User: What is the target?

Expert: It is a bacterial tRNA-binding protein, or possibly one domain of it, and the binder is a nanobody. Every structure and binding change here comes from computation, not measurement.

User: These are the sequences, numbered sequentially rather than by an antibody scheme.

Target: MEKIITFEEFTKVDLRVGTIIEVNDFPEARNPSYQMVIDFGSLGTRKSSAQITTLYAKEDLLHRQVVAVVNFPKKQIGKFMSECLVVGAVKDQDVCLLSPEILVKNGSPVV

Starting nanobody: EVQLQESGGGLVQAGGSLRLSCAASGSTSDIFRMGWYRQAPGKQREVVAVITIDGSTEYVDSVKGRFTISRDNAKNTVYLQMNSLKPEDTAVYYCNVFDFWLLGRSEWGKGTLVTVSS

Predicted complex (target, then binder):
């Protein structure tokens, strides 16, 4: 099967930059995880969770810009409702976060 | 939550073959990657082979040309065909899944023992 997509297909994924403004432990998770609140500017704040405790301490995450998909349905993860999907590069069992090389306005589209 | 059921381990002579299977059940729609890892006595768990949702595969150098990972998406099952087995392949083999919604959440099977006698 060819893996070629159309421009229409690409634009269905709404990727945005946000800034992490809260980071907390996720005590109900079976694996060490963080819960995060991410500020997407005019789009408001969204919550997300991730198993990124191996590569990142909380202080490394606070105020960091990240890239996320904002147009998935909300996802229940235990008692936590995830409201966006933070994206990253997979390295073995870990995920390296993606950030704009130069800071941009929260809510900025990623193309 | 995802549950993993491994099968296919056992005792085999050097030069022989085994086929491992790992069936995933439960909340399987978010699985990005499945794979096999192994842990020999007294050693750290190491990657053997992984397969991503797009079908791409990667192997540790020591098994290239001898092992083949494959999957059946309809059954959410990953297979490891192990040919030309060596005593150095003796280990507990673990199935693993990576869930893309949790960004690195790994679920592990209980493991299946493979023993390769000389």
């Amino acid at each position: 099967m060819e893996k070629i997509i159309t421009f229409e297909e690409f634009t269905k994924v709404d990727l945005r930059v946000g800034t992490i403004i809260e980071v907390n432990d996720f005590p109900e998770a079976r694996n060490p995880s963080y819960q995060m609140v991410i500020d997407f500017g005019s789009l408001g704040t969204r919550k997300s969770s991730a198993q990124i405790t191996t590569l990142y301490a909380k202080e490394d995450l606070l105020h960091r810009q990240v890239v996320a998909v904002v147009n998935f349905p909300k996802k229940q993860i235990g008692k936590f409702m995830s409201e966006c999907l933070v994206v990253g590069a997979v390295k073995d069992q870990d995920v390296c976060l993606l950030s704009p090389e130069i800071l941009v306005k929260n809510g900025s589209p990623v193309v | 939550e995802v549950q993993l059921q491994e099968s296919g381990g056992g005792l085999v002579q050097a030069g022989g073959s085994l086929r491992l299977s790992c069936a995933a059940s439960g909340s399987t729609s978010d699985i990005f990657r499945m794979g096999w890892y192994r842990q020999a006595p007294g050693k750290q768990r190491e990657v053997v082979a992984v397969i991503t949702i797009d079908g791409s595969t990667e192997y540790v150098d020591s098994v290239k040309g001898r092992f083949t990972i494959s999957r059946d998406n309809a059954k959410n099952t990953v297979y490891l065909q192990m040919n030309s087995l060596k005593p150095e392949d003796t280990a507990v083999y673990y199935c693993n899944v990576f869930d893309f919604w949790l960004l690195g959440r790994s679920e592990w099977g209980k493991g299946t023992l493979v023993t390769v006698s000389s």

Where is the site?

Expert: It spans target strands, including S49 to Q51, K75, I77 and V95, and loops, including R30, F72 and E83 to V86. Below, mutated positions are the binder's, and the residues they contact are the target's. The best design so far is the parent, and the starting one has no reliable pose, so its contacts are unknown.

User: The first trial is G to P at position 104, in CDR3. Is the predicted effect on affinity positive, negative or null?

Expert: Negative. The pose stays uncertain, so contacts offer no explanation.

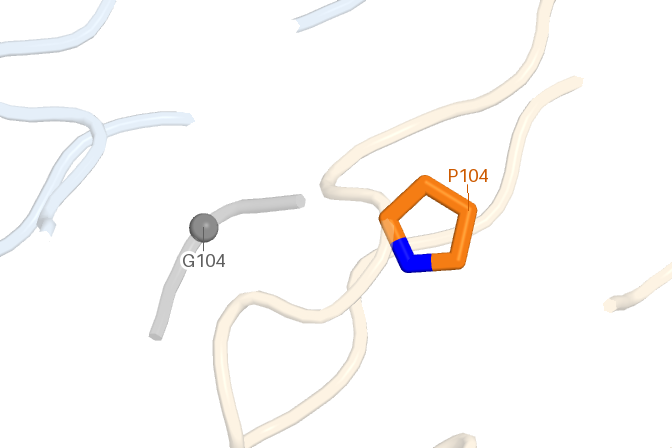
G to P at position 104, with the old binder overlaid on the new pose and no target residue near enough to draw; close-ups show old side chains gray, new ones orange and target residues blue. In every panel, a dashed line is a polar contact in that particular model; the discussion ignores those that don't recur across predictions.

User: Would L to I at position 102 be preferred over the parent?

Expert: No, predicted binding is about equal, and the parent stays. I102 does settle against A50 and I77.

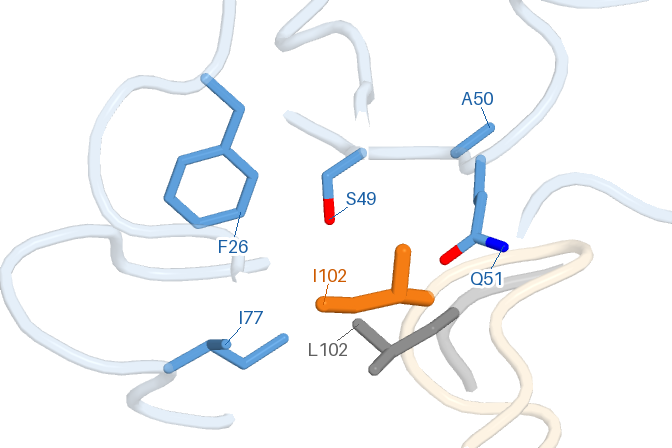
L to I at position 102, near target A50 and I77.

User: With F to L at position 32, in CDR1, and W to R at position 101, would binding strengthen?

Expert: No, it is predicted to weaken. Two aromatic rings go at once, and without a dependable pose neither loss can be singled out.

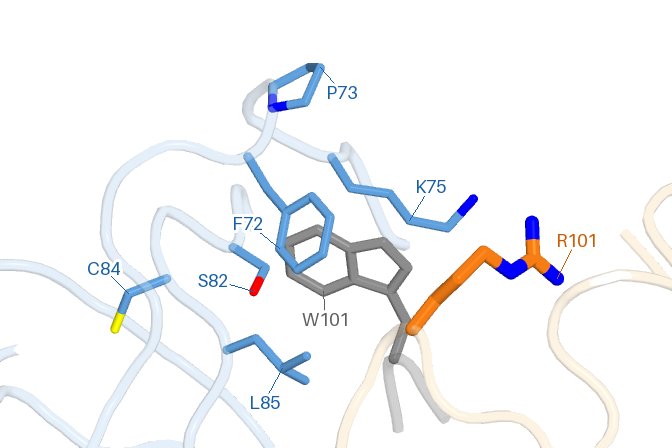
W to R at position 101, near target F72, K75 and L85.

User: What follows from D to S at position 30, R to F at position 33 and L to H at position 102?

Expert: Decline, as predicted binding goes. No clear pose emerges to say why.

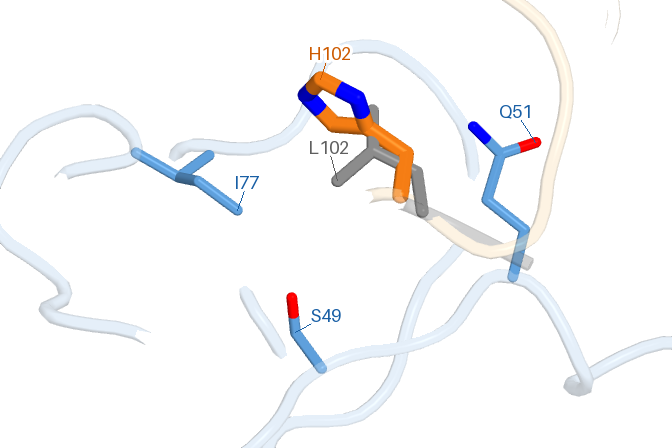
L to H at position 102, near target S49, Q51 and I77.

User: What is the effect of D to G at position 30, N to D at position 96 and G to E at position 104?

Expert: Negative for predicted affinity, with the pose again unresolved. The starting design remains the parent.

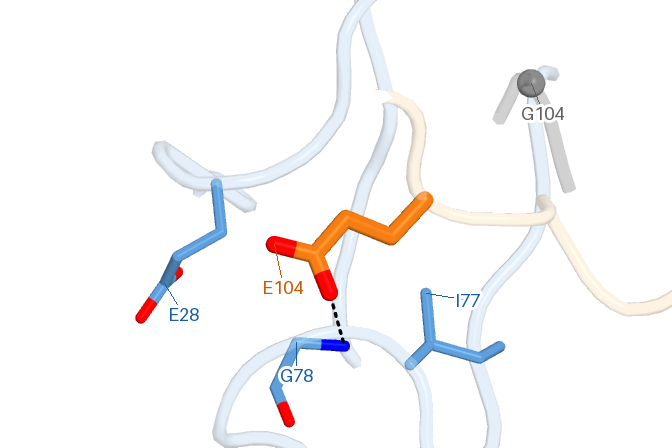
G to E at position 104, with the old binder overlaid on the new pose, near target E28 and I77.

User: Would N to L at position 96 be preferred?

Expert: Yes, it is predicted to bind better and becomes the parent. A credible pose appears, though L96 only grazes Q93. It may help indirectly, by shaping the base of CDR3.

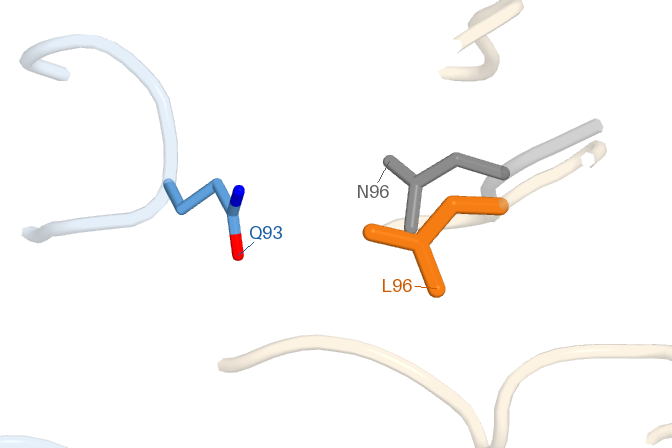
N to L at position 96, near target Q93.

User: Binder W101 now rests on F72, K75, S82 and L85. Would W to Y at position 101 strengthen binding?

Expert: No, modelled binding weakens, and the pose becomes uncertain. In this parent, the larger ring may be needed to hold the loop in place.

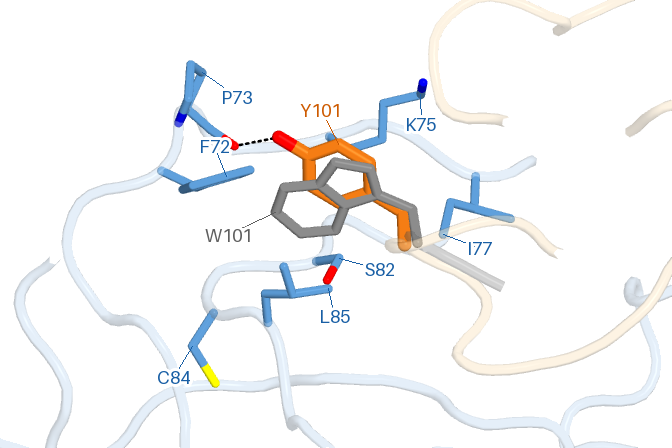
W to Y at position 101, near target F72, K75, S82 and L85.

User: What follows from S to W at position 29 with L to I at position 103? S29 has no lasting contact. L103 sits against A50, V86 and V95 and pairs backbones with Q51.

Expert: A predicted improvement, and both are kept. I103 retains those contacts and adds V87, while W29 finds no stable partner. Binder D30 loses a salt bridge to K75. Neither mutation can be credited alone.

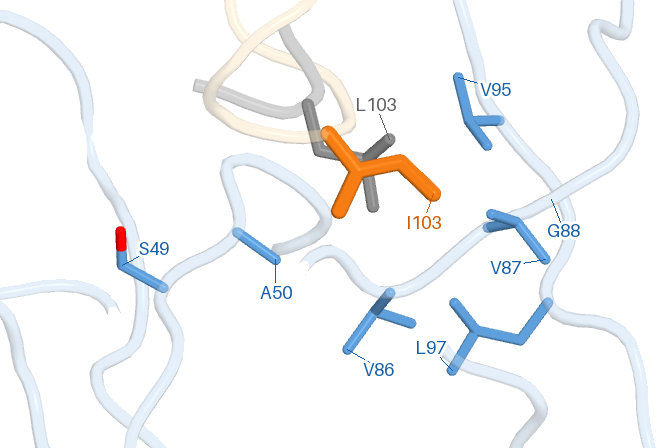
L to I at position 103, near target A50, V86, V87 and V95.

User: What is the effect of W to Y at position 101 with L to P at position 102? Here W101 touches F72 and K75, and L102 touches S49, A50, Q51 and I77.

Expert: Positive in the prediction, and both carry forward. Y101 lies against F72, K75, S82, C84 and L85, hydrogen bonding to K75, S82 and the C84 backbone. P102 keeps S49 and I77. Tyrosine alone lost in an earlier parent, so context matters: proline may stiffen the loop and position its hydroxyl.

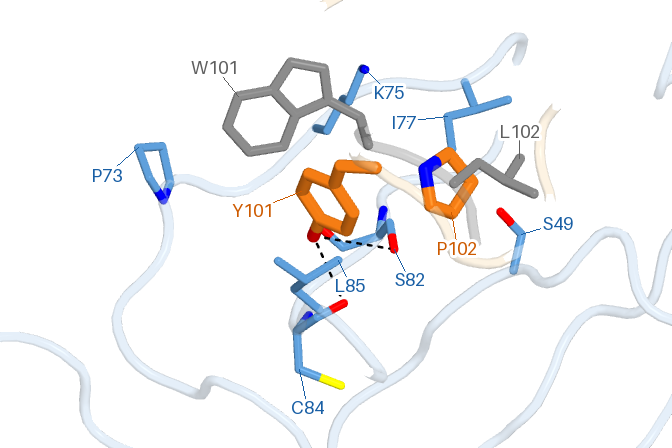
W to Y at position 101 and L to P at position 102, near target K75, I77, S82 and C84.

User: Would L to N at position 96, F to S at position 100 and I to L at position 103 be preferred? L96 leans on Q93, F100 on F72 and L85, and I103 on A50, V86, V87 and V95.

Expert: Yes, predicted binding improves, making this the parent. N96 and binder Y37 hydrogen bond to Q93, S100 just brushes L85, and L103 gives up V87. Binder D30 regains K75 as binder D99 loses its salt bridge there. Polar partners may suit the Q93 amide, but the three mutations are not separated.

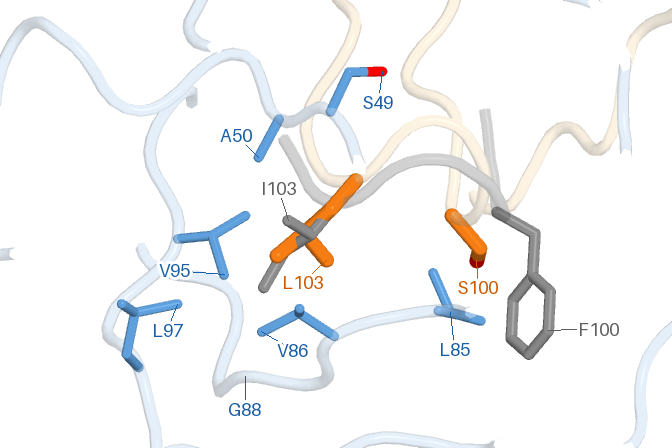
I to L at position 103 and F to S at position 100, near target A50, L85, V86 and V95.

User: L103 nestles among A50, V86 and V95. Would L to Y at position 103 strengthen binding?

Expert: No, it is predicted to weaken greatly, and no reliable pose remains. A bulky ring with a hydroxyl probably fits poorly among these small, nonpolar side chains.

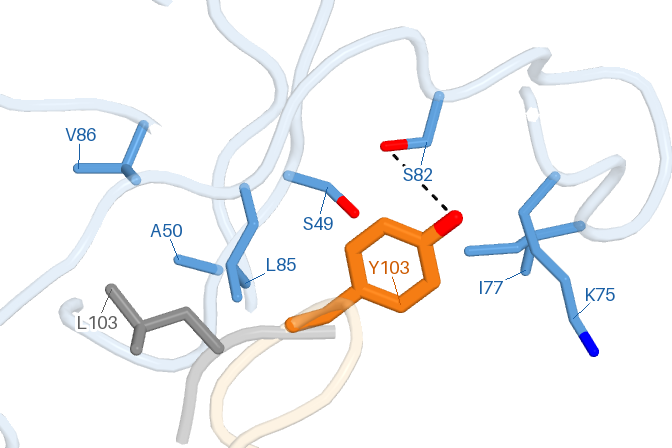
L to Y at position 103, near target A50, L85 and V86.

User: What follows from N to A at position 96 with Y to Q at position 101? N96 bonds to Q93, and Y101 packs and bonds around K75, S82 and C84.

Expert: A steep predicted decline, with no trustworthy pose. Losing the ring, the Q93 bond or both could be responsible.

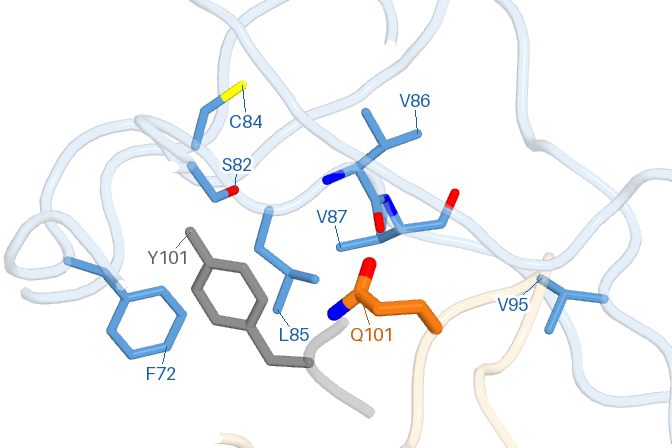
Y to Q at position 101, with the variant overlaid on the earlier pose, near target F72, S82, C84 and L85.

User: What is the effect of L to V at position 103 with G to A at position 104? L103 holds its nonpolar patch and the Q51 backbone, while G104 skims Q51 and V95.

Expert: Strongly negative in the prediction. V103 moves to S49 and I77, A104 takes over the Q51 pairing, and binder Y101 loses K75. The loop seems to slip by one residue, which either mutation might cause.

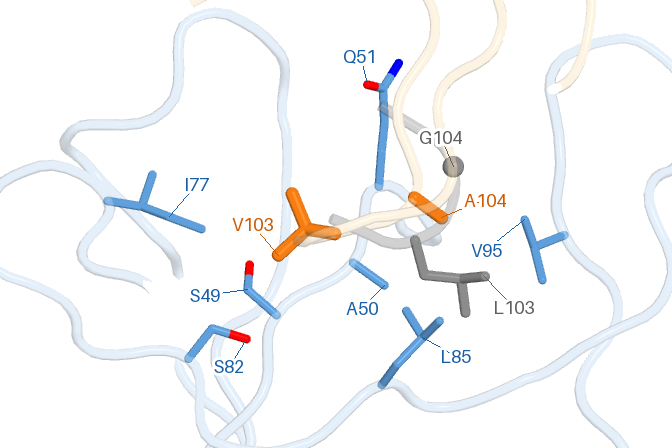
L to V at position 103 and G to A at position 104, near target S49, Q51 and I77.

User: Would T to S at position 28 with E to M at position 107 be preferred? T28 grazes K75, and E107 lies against R30 in a salt bridge.

Expert: No, the parent is predicted to bind far better. S28 still grazes K75, but M107 has no lasting contact, and binder V2 loses its backbone bond to R30. The missing charge pair is the likelier cause, though it is not isolated.

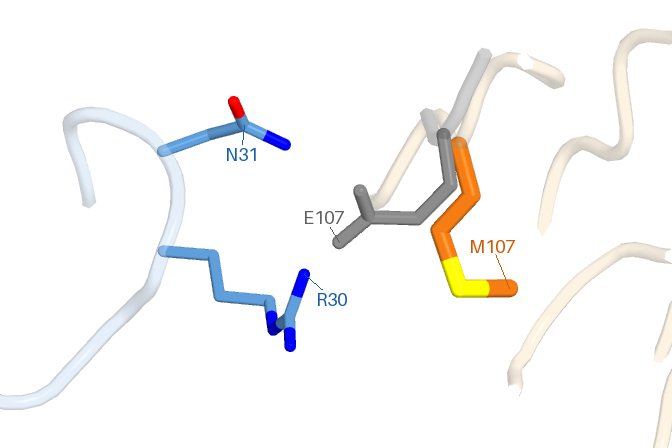
E to M at position 107, near target R30 and N31.

User: Would L to I at position 103, by itself, strengthen binding? L103 still contacts A50, Q51, V86 and V95.

Expert: No, predicted binding weakens. I103 keeps those contacts and adds V87, so they do not explain the loss. Its earlier success may have depended on W29 or on the different loop around it.

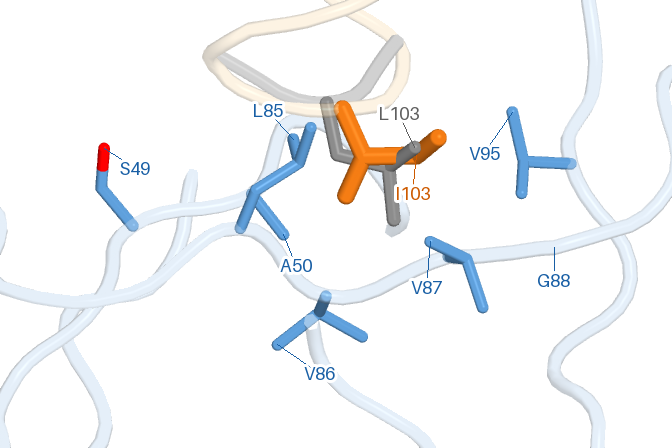
L to I at position 103, near target A50, V86, V87 and V95.

User: F98 covers V90, Q93 and V95. What follows from F to M at position 98?

Expert: Decline, by prediction. M98 misses V95, and binder N96 and S106 lose their bonds to Q93. The rigid ring may both cover the valines and steady Q93.

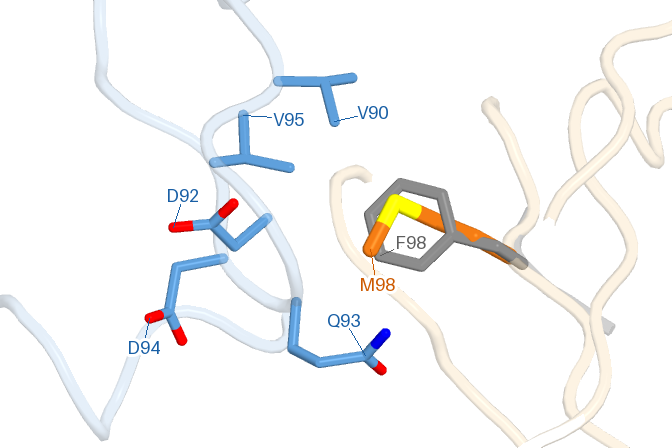
F to M at position 98, near target V90, Q93 and V95.

User: What is the effect of Y to L at position 101 with E to D at position 107? Y101 spans F72, K75, S82, C84 and L85, and E107 pairs with R30.

Expert: Strongly negative for computed affinity. L101 retains only L85 and its backbone bond to K75. D107 merely brushes N31, so an acid one carbon shorter apparently cannot reach R30. Either loss could dominate.

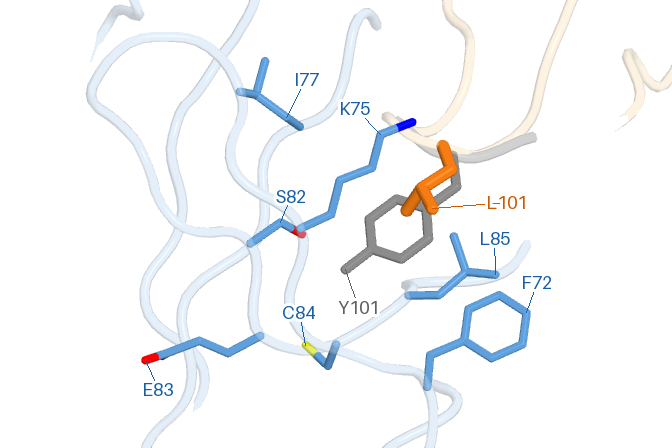
Y to L at position 101, near target F72, K75, S82 and L85.

User: R105 lightly touches Q51 and I77. Would R to N at position 105 be preferred?

Expert: No, the parent is predicted to bind better. N105 only skims Q51, binder D30 loses its K75 salt bridge, and binder Y101 loses its bond to C84. Arginine may support the loop indirectly.

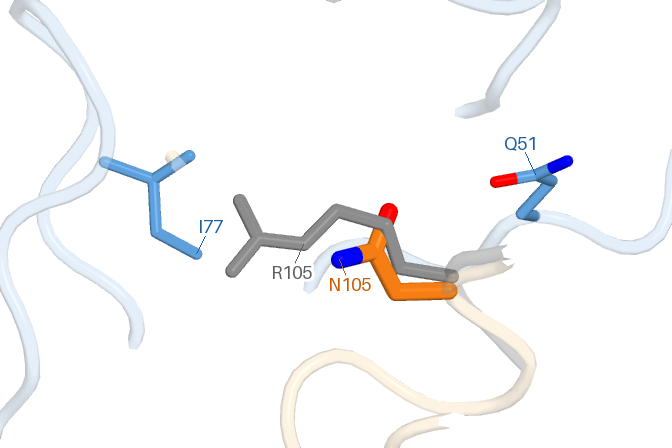
R to N at position 105, near target Q51 and I77.

User: Which design is best overall?

Expert: The parent from the tenth trial: EVQLQESGGGLVQAGGSLRLSCAASGSTWDIFRMGWYRQAPGKQREVVAVITIDGSTEYVDSVKGRFTISRDNAKNTVYLQMNSLKPEDTAVYYCNVFDSYPLGRSEWGKGTLVTVSS

Relative to the start, it carries S to W at position 29, F to S at position 100, W to Y at position 101 and L to P at position 102. Positions 96 and 103 are back to their original residues. It is predicted to bind far better than the start, with moderate confidence in the interface.

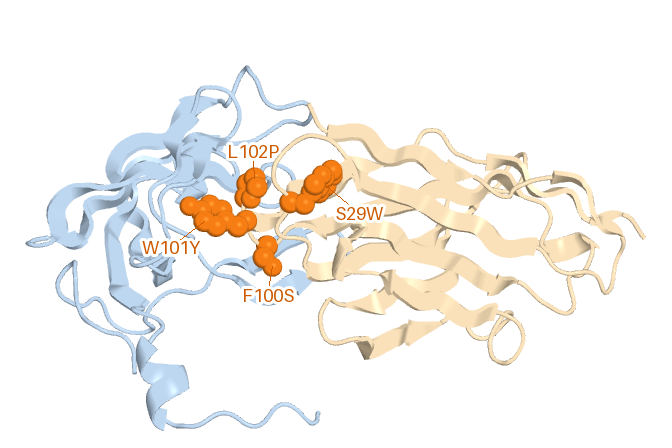
The final complex, with the target pale blue, the binder pale orange and side chains that differ from the start as orange spheres.

User: What does this target want from a binder?

Expert: The predictions favor an interface carried by CDR3. Position 98 suits phenylalanine over target V90 and V95. Position 101 suits an aromatic ring against target F72, K75 and L85, with tyrosine adding hydrogen bonds when proline follows at 102. Position 103 suits leucine among target A50, V86 and V95, its backbone paired with target Q51.

Around that core, the favored design pairs binder E107 with target R30 and binder D30 with target K75, offers polar groups to target Q93, and keeps binder G104 and R105.

The predictions argue against tyrosine at 103, methionine at 98 and proline at 104. Less certainly, since other mutations came with them, they disfavor nonaromatic residues at 101, valine at 103, and a shorter or neutral side chain at 107. Extra contacts alone do not guarantee better predicted binding.